Antibody design against a crab fatty acid-binding protein-like target

A proline in a short loop between two strands marks this site on a fatty acid-binding protein-like target from Eubrachyura, the true crabs. Nearby lies a helix bearing methionine and lysine side chains. The binder is an antibody Fv, with residues numbered sequentially along each chain. Every complex here is a computer model, and every binding outcome a prediction drawn from it rather than a measurement.

Target sequence: MVQFNGTYKLEKNENLDAFLSKMDVGFMKRKMAGSVKPSVVIEVEGDKWKLVTHTPASTITWDFTLGTEVTLPTNEGREVKAVFTLEGNKLIQRSLTGKEAEVDNVREFTDDAFIMHLTHKESGLKCTRTFKRT

Starting design: VH: QVKLVESGGGVVQPGRSLRLSCEASGFTISKNNIHWVRQAPGKGLEWVAVIEISSDNKYYADSVKGRFTISRDNSKNTVFMQMDSLRAEDTAVYYCHRFTIHNNKWEHYWGQGTLVTVSS VL: DIQMTQSPSTLSASVGDRVTITCRASQFGSFYLAWYQQKPGKAPKLLIYKASTLQSGVPSRFSGSGSETHFTLTISSLQPDDVATYYCQENDFAQFTFGQGTKVEIK

A model of the two together, with the target as the first chain:
């Protein structure tokens, strides 16, 4: 069983700028997103998950329960209504509202990392973000 | 009962240094980003610097880069700003500030400020 | 850099008047837009966040609206306690950008 709990730091992005442009994120925010290395602290207790993302401007905490709808802020300054499910080592975010609903979002965990796999459904445009355990 | 208290302001000559402190209570600075924001007399608010939970992640406004250094001491639950090569335009009230978002709720906390005056 | 431009710089109105302050951003995407009230000698106080969401404990006569690059703060019926300077503020991942402020006075 993969351990989810821990602190992870962004190591690399693949295709982030083009993906954020597809998501209508403004130029200055895309520039800043590409230049920062956020940290994510994950705490899991049963079906209850806590993801704390630290960026220079803010600390953004997501508290949610698997299978239960929740409204969350995105790092790009939007709100998303989502349901999370866990399939093996993959945390699947099913976004129900806004531009985020146009995206398949899967966090795939290994012992030392998670990879965020983003796919824009209509265009097939893909982005990956790799977070390493610290 | 989150509280931020700034100290270390005073009157100094141009080219000198000061060290500001921001002591936190009701939360742990090692798990929170802390900002410095300043306000020159009769002027608007200007963001100055931030330190993240990782002690290596520090960001500065262009106006202070290379002169100001933000740091923290987790054992004292205190954030510092070392201000070197001070100039008259650095005269301001300096606030420390905490900003977090928990799901849909924004949390903003400001200290009372500490006055720095740079003059001959 | 993102710039936030407020207008007017100073506003005089009578008690009971409807007051509108505008804020324009130089860039798109101000979902984190906030409005602050600041009285002399005091730290800023958050009024509105996410452009239109009223902070807890703030009187309902305050409201925010707008999207993209154009935002307004409205006081539906100006009260003596509302004499203050008002700032809009946006942040990105790293830094805050404040408008230059609007001073509201009573005639």

Initially, the heavy chain covers the target's P56 loop and runs its third complementarity-determining region, CDR-H3, along the strand from S58 to D63. The light chain faces the target's helix around M32 and its loop around G77. The starting design is the first running best.

1. Light-chain Y32->S/D92->Q alters a tyrosine that hydrogen-bonds to the target's T74 backbone and rests on G77, and an aspartate lying against target M32. The modelled interface holds level, and the running best stays. Serine makes no stable contact, glutamine only brushes target M32, and the salt bridge from light-chain E90 to target K29 disappears. The contacts do not explain why these losses cost so little.

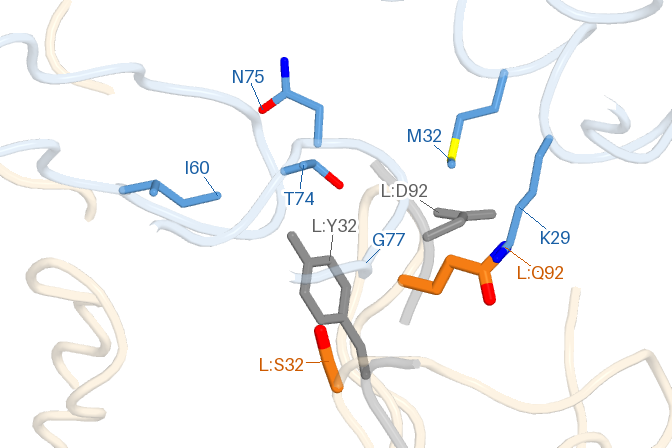
Light-chain Y32->S/D92->Q near target K29, M32, T74 and G77, with old side chains gray, new ones orange and target residues blue. These views use one predicted model apiece and draw its polar contacts as dashes; the text follows the consensus of the predictions, so the two can differ.

2. Heavy-chain I53->T/T100->V changes residues touching target H54 and T59, respectively, while light-chain Y32->M replaces the tyrosine at target T74 and G77. The design comes out behind in the prediction. Threonine still meets target H54 and methionine G77, but valine scarcely reaches T59 and the T74 hydrogen bond is gone. Since design 1 tolerates losing that bond, the heavy-chain edits may matter more.

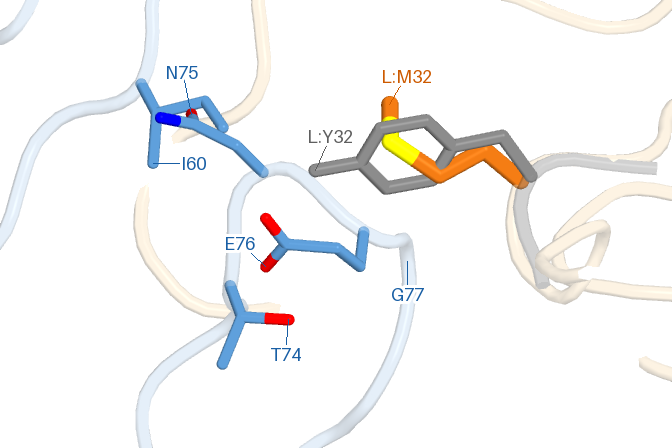
Light-chain Y32->M beside target T74, N75 and G77.

3. Heavy-chain N104->Y replaces a CDR-H3 asparagine hydrogen-bonded to the target's T71 backbone. The modelled interface deteriorates. Tyrosine leans on T71 without that bond, and heavy-chain H35 and light-chain A94 lose contacts with target A57 and P56. The large ring may disturb how the antibody sits.

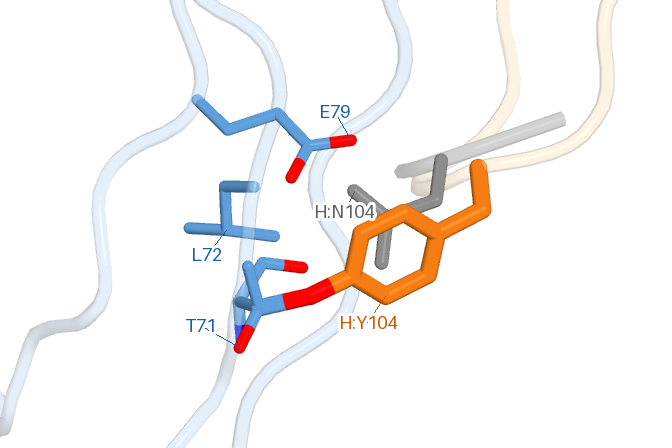
Heavy-chain N104->Y near target T71, L72 and E79.

4. Heavy-chain I53->S/F99->A shrinks two side chains that rest on target H54 and S58. In the prediction, the design falls behind. Serine hydrogen-bonds to target H54, but alanine merely grazes S58 and T59. The new bond probably fails to repay the lost hydrophobic packing, though the edits cannot be separated.

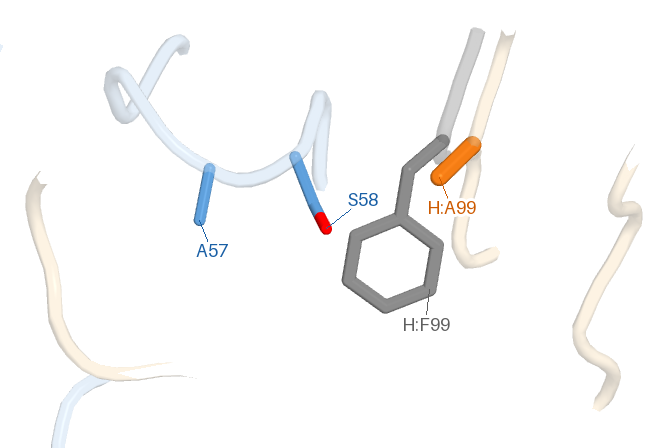
Heavy-chain F99->A beside target A57 and S58.

5. Heavy-chain N103->H edits a residue that pairs backbone to backbone with target T61, hydrogen-bonds to the D63 backbone and touches L72. The modelled interface deteriorates sharply. No reliable binding geometry emerges, so new contacts cannot be read. Asparagine's compact amide likely fits beside this strand in a way that a ring cannot.

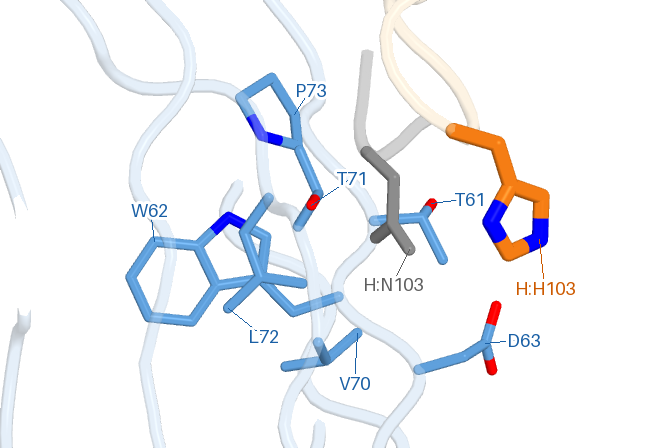
Heavy-chain N103->H among target T61, D63 and L72.

6. Light-chain A94->Y enlarges a CDR-L3 residue lying against target M32 and P56. The design comes out ahead in the prediction and becomes the running best. Tyrosine only skims target P56 and A57 in this model, so its contacts leave the gain unexplained, although the edit alone is responsible.

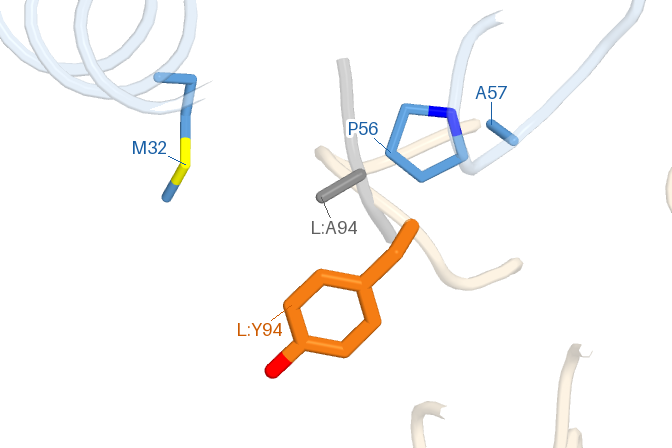
Light-chain A94->Y near target M32, P56 and A57.

7. Heavy-chain N104->T accompanies light-chain D92->N. The asparagine now only brushes target T71, P73 and E79, and the aspartate grazes A57. The modelled interface improves, and both edits are carried forward. Threonine settles against target T71 and the new asparagine against M32. Threonine may fit where tyrosine was too bulky, and a neutral amide may suit methionine better than a charge does, but neither edit is tested alone.

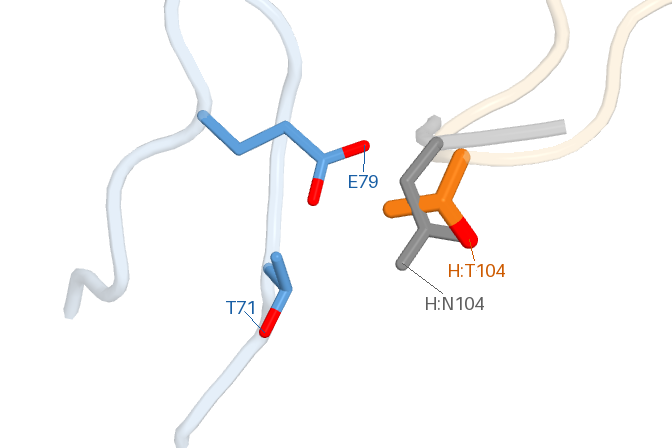
Heavy-chain N104->T beside target T71 and E79.

8. Heavy-chain E52->F/N103->R is combined with light-chain Y94->E. The glutamate touches target P56, and the asparagine holds T61, D63 and L72. The tyrosine by now lies against target M32 and V36 and hydrogen-bonds to S35. This design comes out far behind in the prediction, with no dependable placement on the target. Given design 5, losing heavy-chain N103 could suffice, though the other edits may contribute.

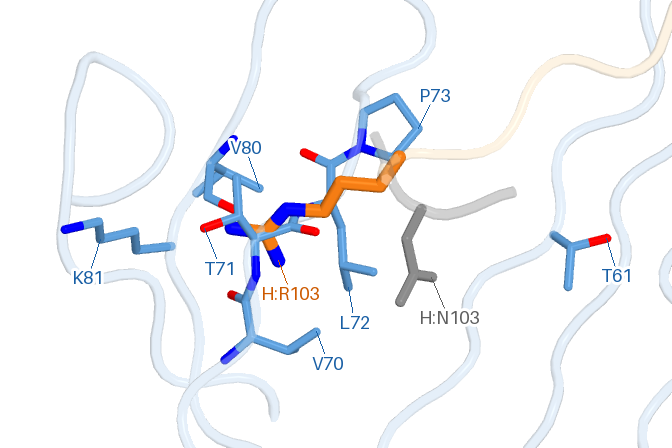
Heavy-chain N103->R laid onto the earlier design's pose, near target T61, T71 and L72.

9. Heavy-chain E52->S/N57->E changes residues that rest on target P56 and graze K9, respectively. Light-chain F93->Y edits a ring touching target M32, A33, V36 and N75, with its backbone bonded to A57. The modelled interface improves, giving a new running best. Serine has no stable contact, but the new glutamate forms a salt bridge with target K9 and hydrogen-bonds to the K37 backbone. Tyrosine keeps the A57 bond and lies against target K29, M32 and A33. Moving the acid toward the lysines plausibly helps, though the three edits share the result.

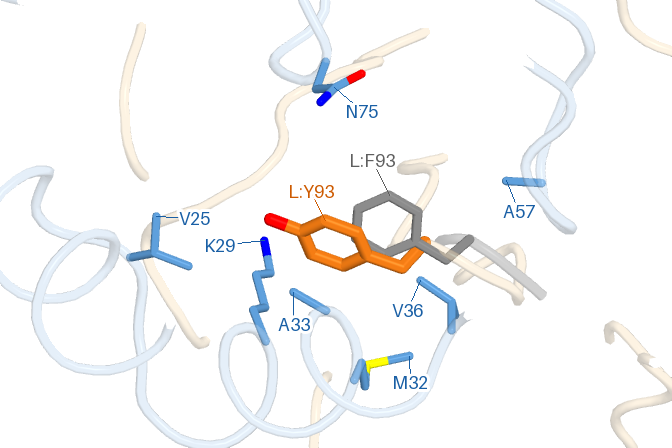
Light-chain F93->Y among target K29, M32, A33 and A57.

10. Heavy-chain F99->W/H102->R comes with light-chain Y93->V. The phenylalanine touches target S58 and pairs with the T59 backbone, the histidine touches T61 and hydrogen-bonds to D63, and the tyrosine covers K29, M32 and A33. The prediction puts this design behind. Tryptophan bonds to the target's A57 backbone but loses the T59 pairing, arginine makes no bond to D63, and valine trades K29 and A33 for V36. Any of these changes could account for the decline.

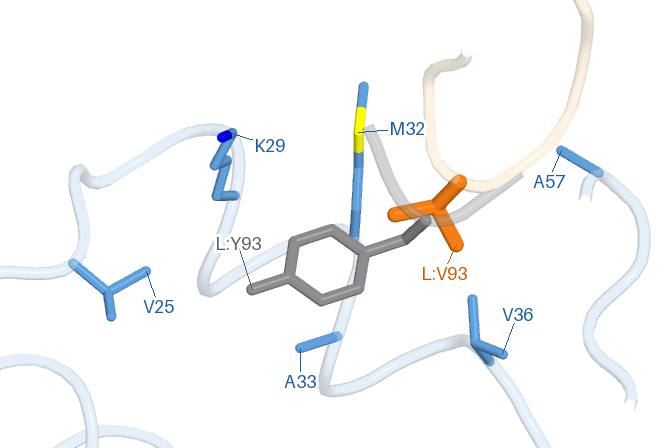
Light-chain Y93->V near target M32, V36 and A57.

11. Light-chain F28->M/Y93->R replaces two aromatics, the first skimming target D24, G26 and K29, the second lying on the helix and bonded to A57. The modelled interface deteriorates severely. Methionine finds no lasting contact, arginine retains only target M32, and heavy-chain H35 loses its bonds to target P56 and A57. A positive charge is probably unwelcome on this largely nonpolar patch beside target K29.

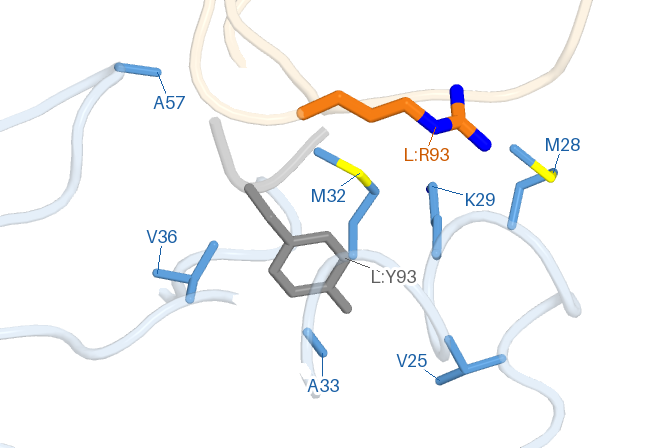
Light-chain Y93->R among target K29, M32, A33 and A57.

12. Heavy-chain N33->S/F99->L edits an asparagine bonded to the target's T55 and P56 backbone, and the phenylalanine at target S58 and T59. The design moves ahead in the prediction and takes over as the running best. Both smaller residues preserve their contacts, while heavy-chain K31 gains a backbone hydrogen bond to target T59, and heavy-chain S52 and E57 close on target P56. Modest trimming may let the target loop nestle closer, with leucine retaining packing that alanine lacked.

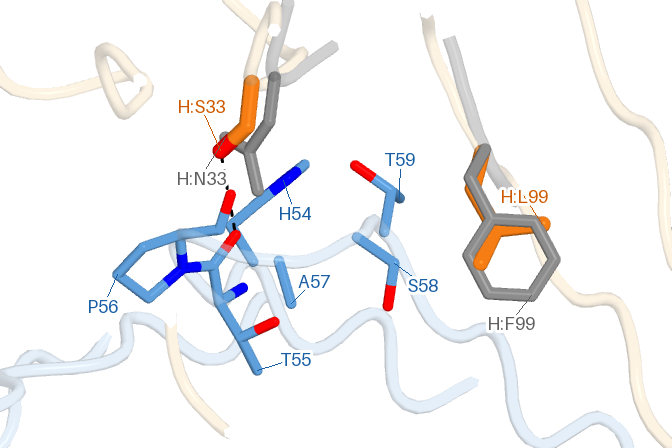
Heavy-chain N33->S/F99->L around target T55, P56, S58 and T59.

13. Heavy-chain I53->Y/E107->D joins light-chain S30->Y. The isoleucine touches target H54, the glutamate has no stable partner, and the serine grazes target K29, E76 and G77. Here the modelled interface deteriorates. The heavy-chain tyrosine still meets target H54, aspartate stays unengaged, and the light-chain tyrosine only brushes target K29. Heavy-chain K31, S33 and H35 lose contacts with target T59 or P56, suggesting that added bulk displaces the heavy chain.

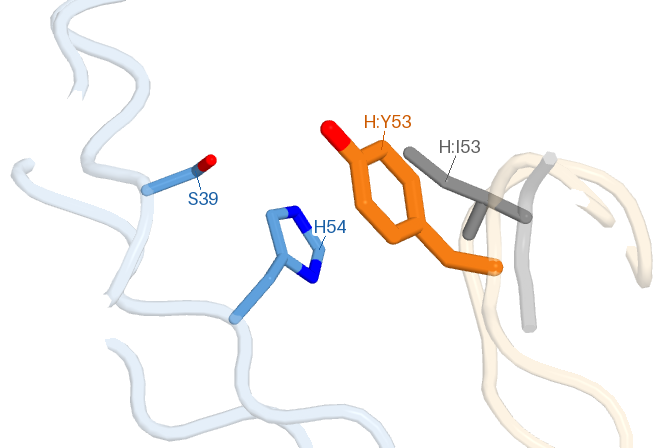
Heavy-chain I53->Y near target S39 and H54, with the old binder laid onto the new pose.

14. Light-chain S30->N/Q95->L changes that same lightly engaged serine and a glutamine resting on target M32. The design trails in the prediction. Asparagine just reaches target K29, while leucine leaves M32 and only skims A57. Hydrogen bonds to the target's F27 and S35 backbone also vanish. Greater hydrophobicity apparently does not guarantee contact with the methionine.

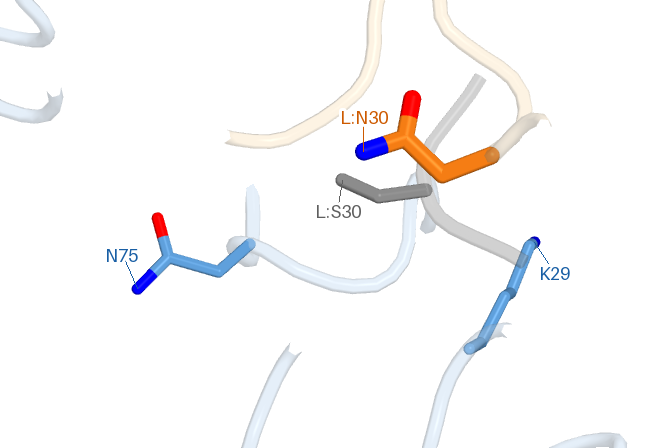
Light-chain S30->N near target K29 and N75, with the old binder laid onto the new pose.

15. Heavy-chain N32->Y, at a residue grazing target T59, is paired with light-chain Q95->L, at the glutamine on target M32. The modelled interface deteriorates. Tyrosine only brushes target H54 and T59, and leucine again leaves M32. Heavy-chain E57 regains a salt bridge to target K9, but heavy-chain S33 loses hold of target P56. Leucine is the common suspect in this design and the previous one, though it is never isolated.

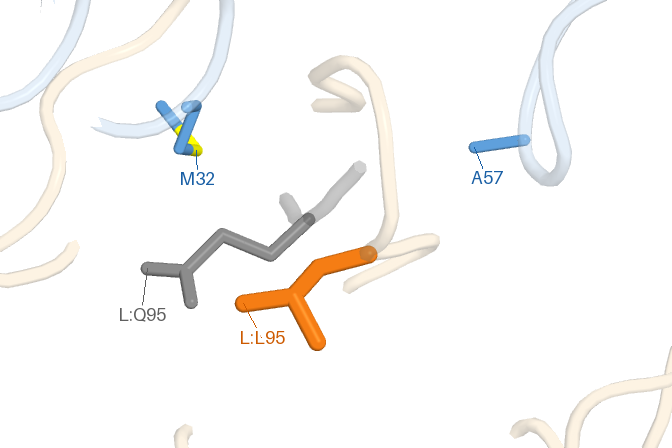
Light-chain Q95->L near target M32 and A57.

16. Heavy-chain S52->D/E57->Q edits two residues touching target P56, the glutamate also bonding to the K37 backbone. The prediction is essentially unchanged, and the running best stands. Both replacements keep those contacts, glutamine adds target V36, and heavy-chain D56 forms a salt bridge with target K9. The neighbouring acid may compensate, so heavy-chain position 57 seems not to need a charge.

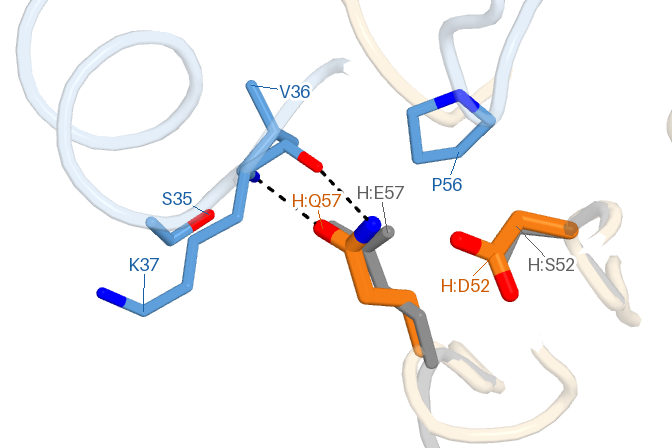
Heavy-chain S52->D/E57->Q beside target V36, K37 and P56.

Design 12 is the best overall, coming out far ahead of the start in the prediction, with a confidently modelled interface. It carries heavy-chain N33->S/E52->S/N57->E/F99->L/N104->T and light-chain D92->N/F93->Y/A94->Y.

Final design: VH: QVKLVESGGGVVQPGRSLRLSCEASGFTISKNSIHWVRQAPGKGLEWVAVISISSDEKYYADSVKGRFTISRDNSKNTVFMQMDSLRAEDTAVYYCHRLTIHNTKWEHYWGQGTLVTVSS VL: DIQMTQSPSTLSASVGDRVTITCRASQFGSFYLAWYQQKPGKAPKLLIYKASTLQSGVPSRFSGSGSETHFTLTISSLQPDDVATYYCQENNYYQFTFGQGTKVEIK

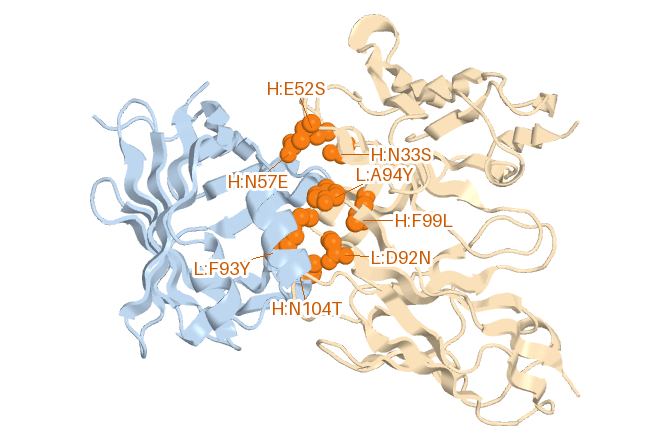
The whole final complex, with the target pale blue, the binder pale orange and side chains that differ from the start as orange spheres.

Along the target's T59 to D63 strand, the predictions favor backbone pairing by heavy-chain L99, I101 and N103, with heavy-chain H102 bonding to target D63. Asparagine at heavy-chain 103 appears especially hard to replace. Position 99 of that chain suits a medium hydrophobic side chain, and 104 a compact one. Around target P56, the favored heavy-chain residues are small and polar at 33 and 52, with glutamate or glutamine at 57 reaching the target's K37 backbone. Isoleucine remains preferred at heavy-chain 53, although its replacements all come with other edits.

At the target's K29 and M32, the predictions favor aromatic rings at light-chain 93 and 94, flanked by neutral amides at 92 and 95, while light-chain E90 pairs with the lysine. They argue against arginine at light-chain 93, leucine at light-chain 95, extra bulk at heavy-chain 103 or 104, and edits that loosen the hold on the target's P56 loop.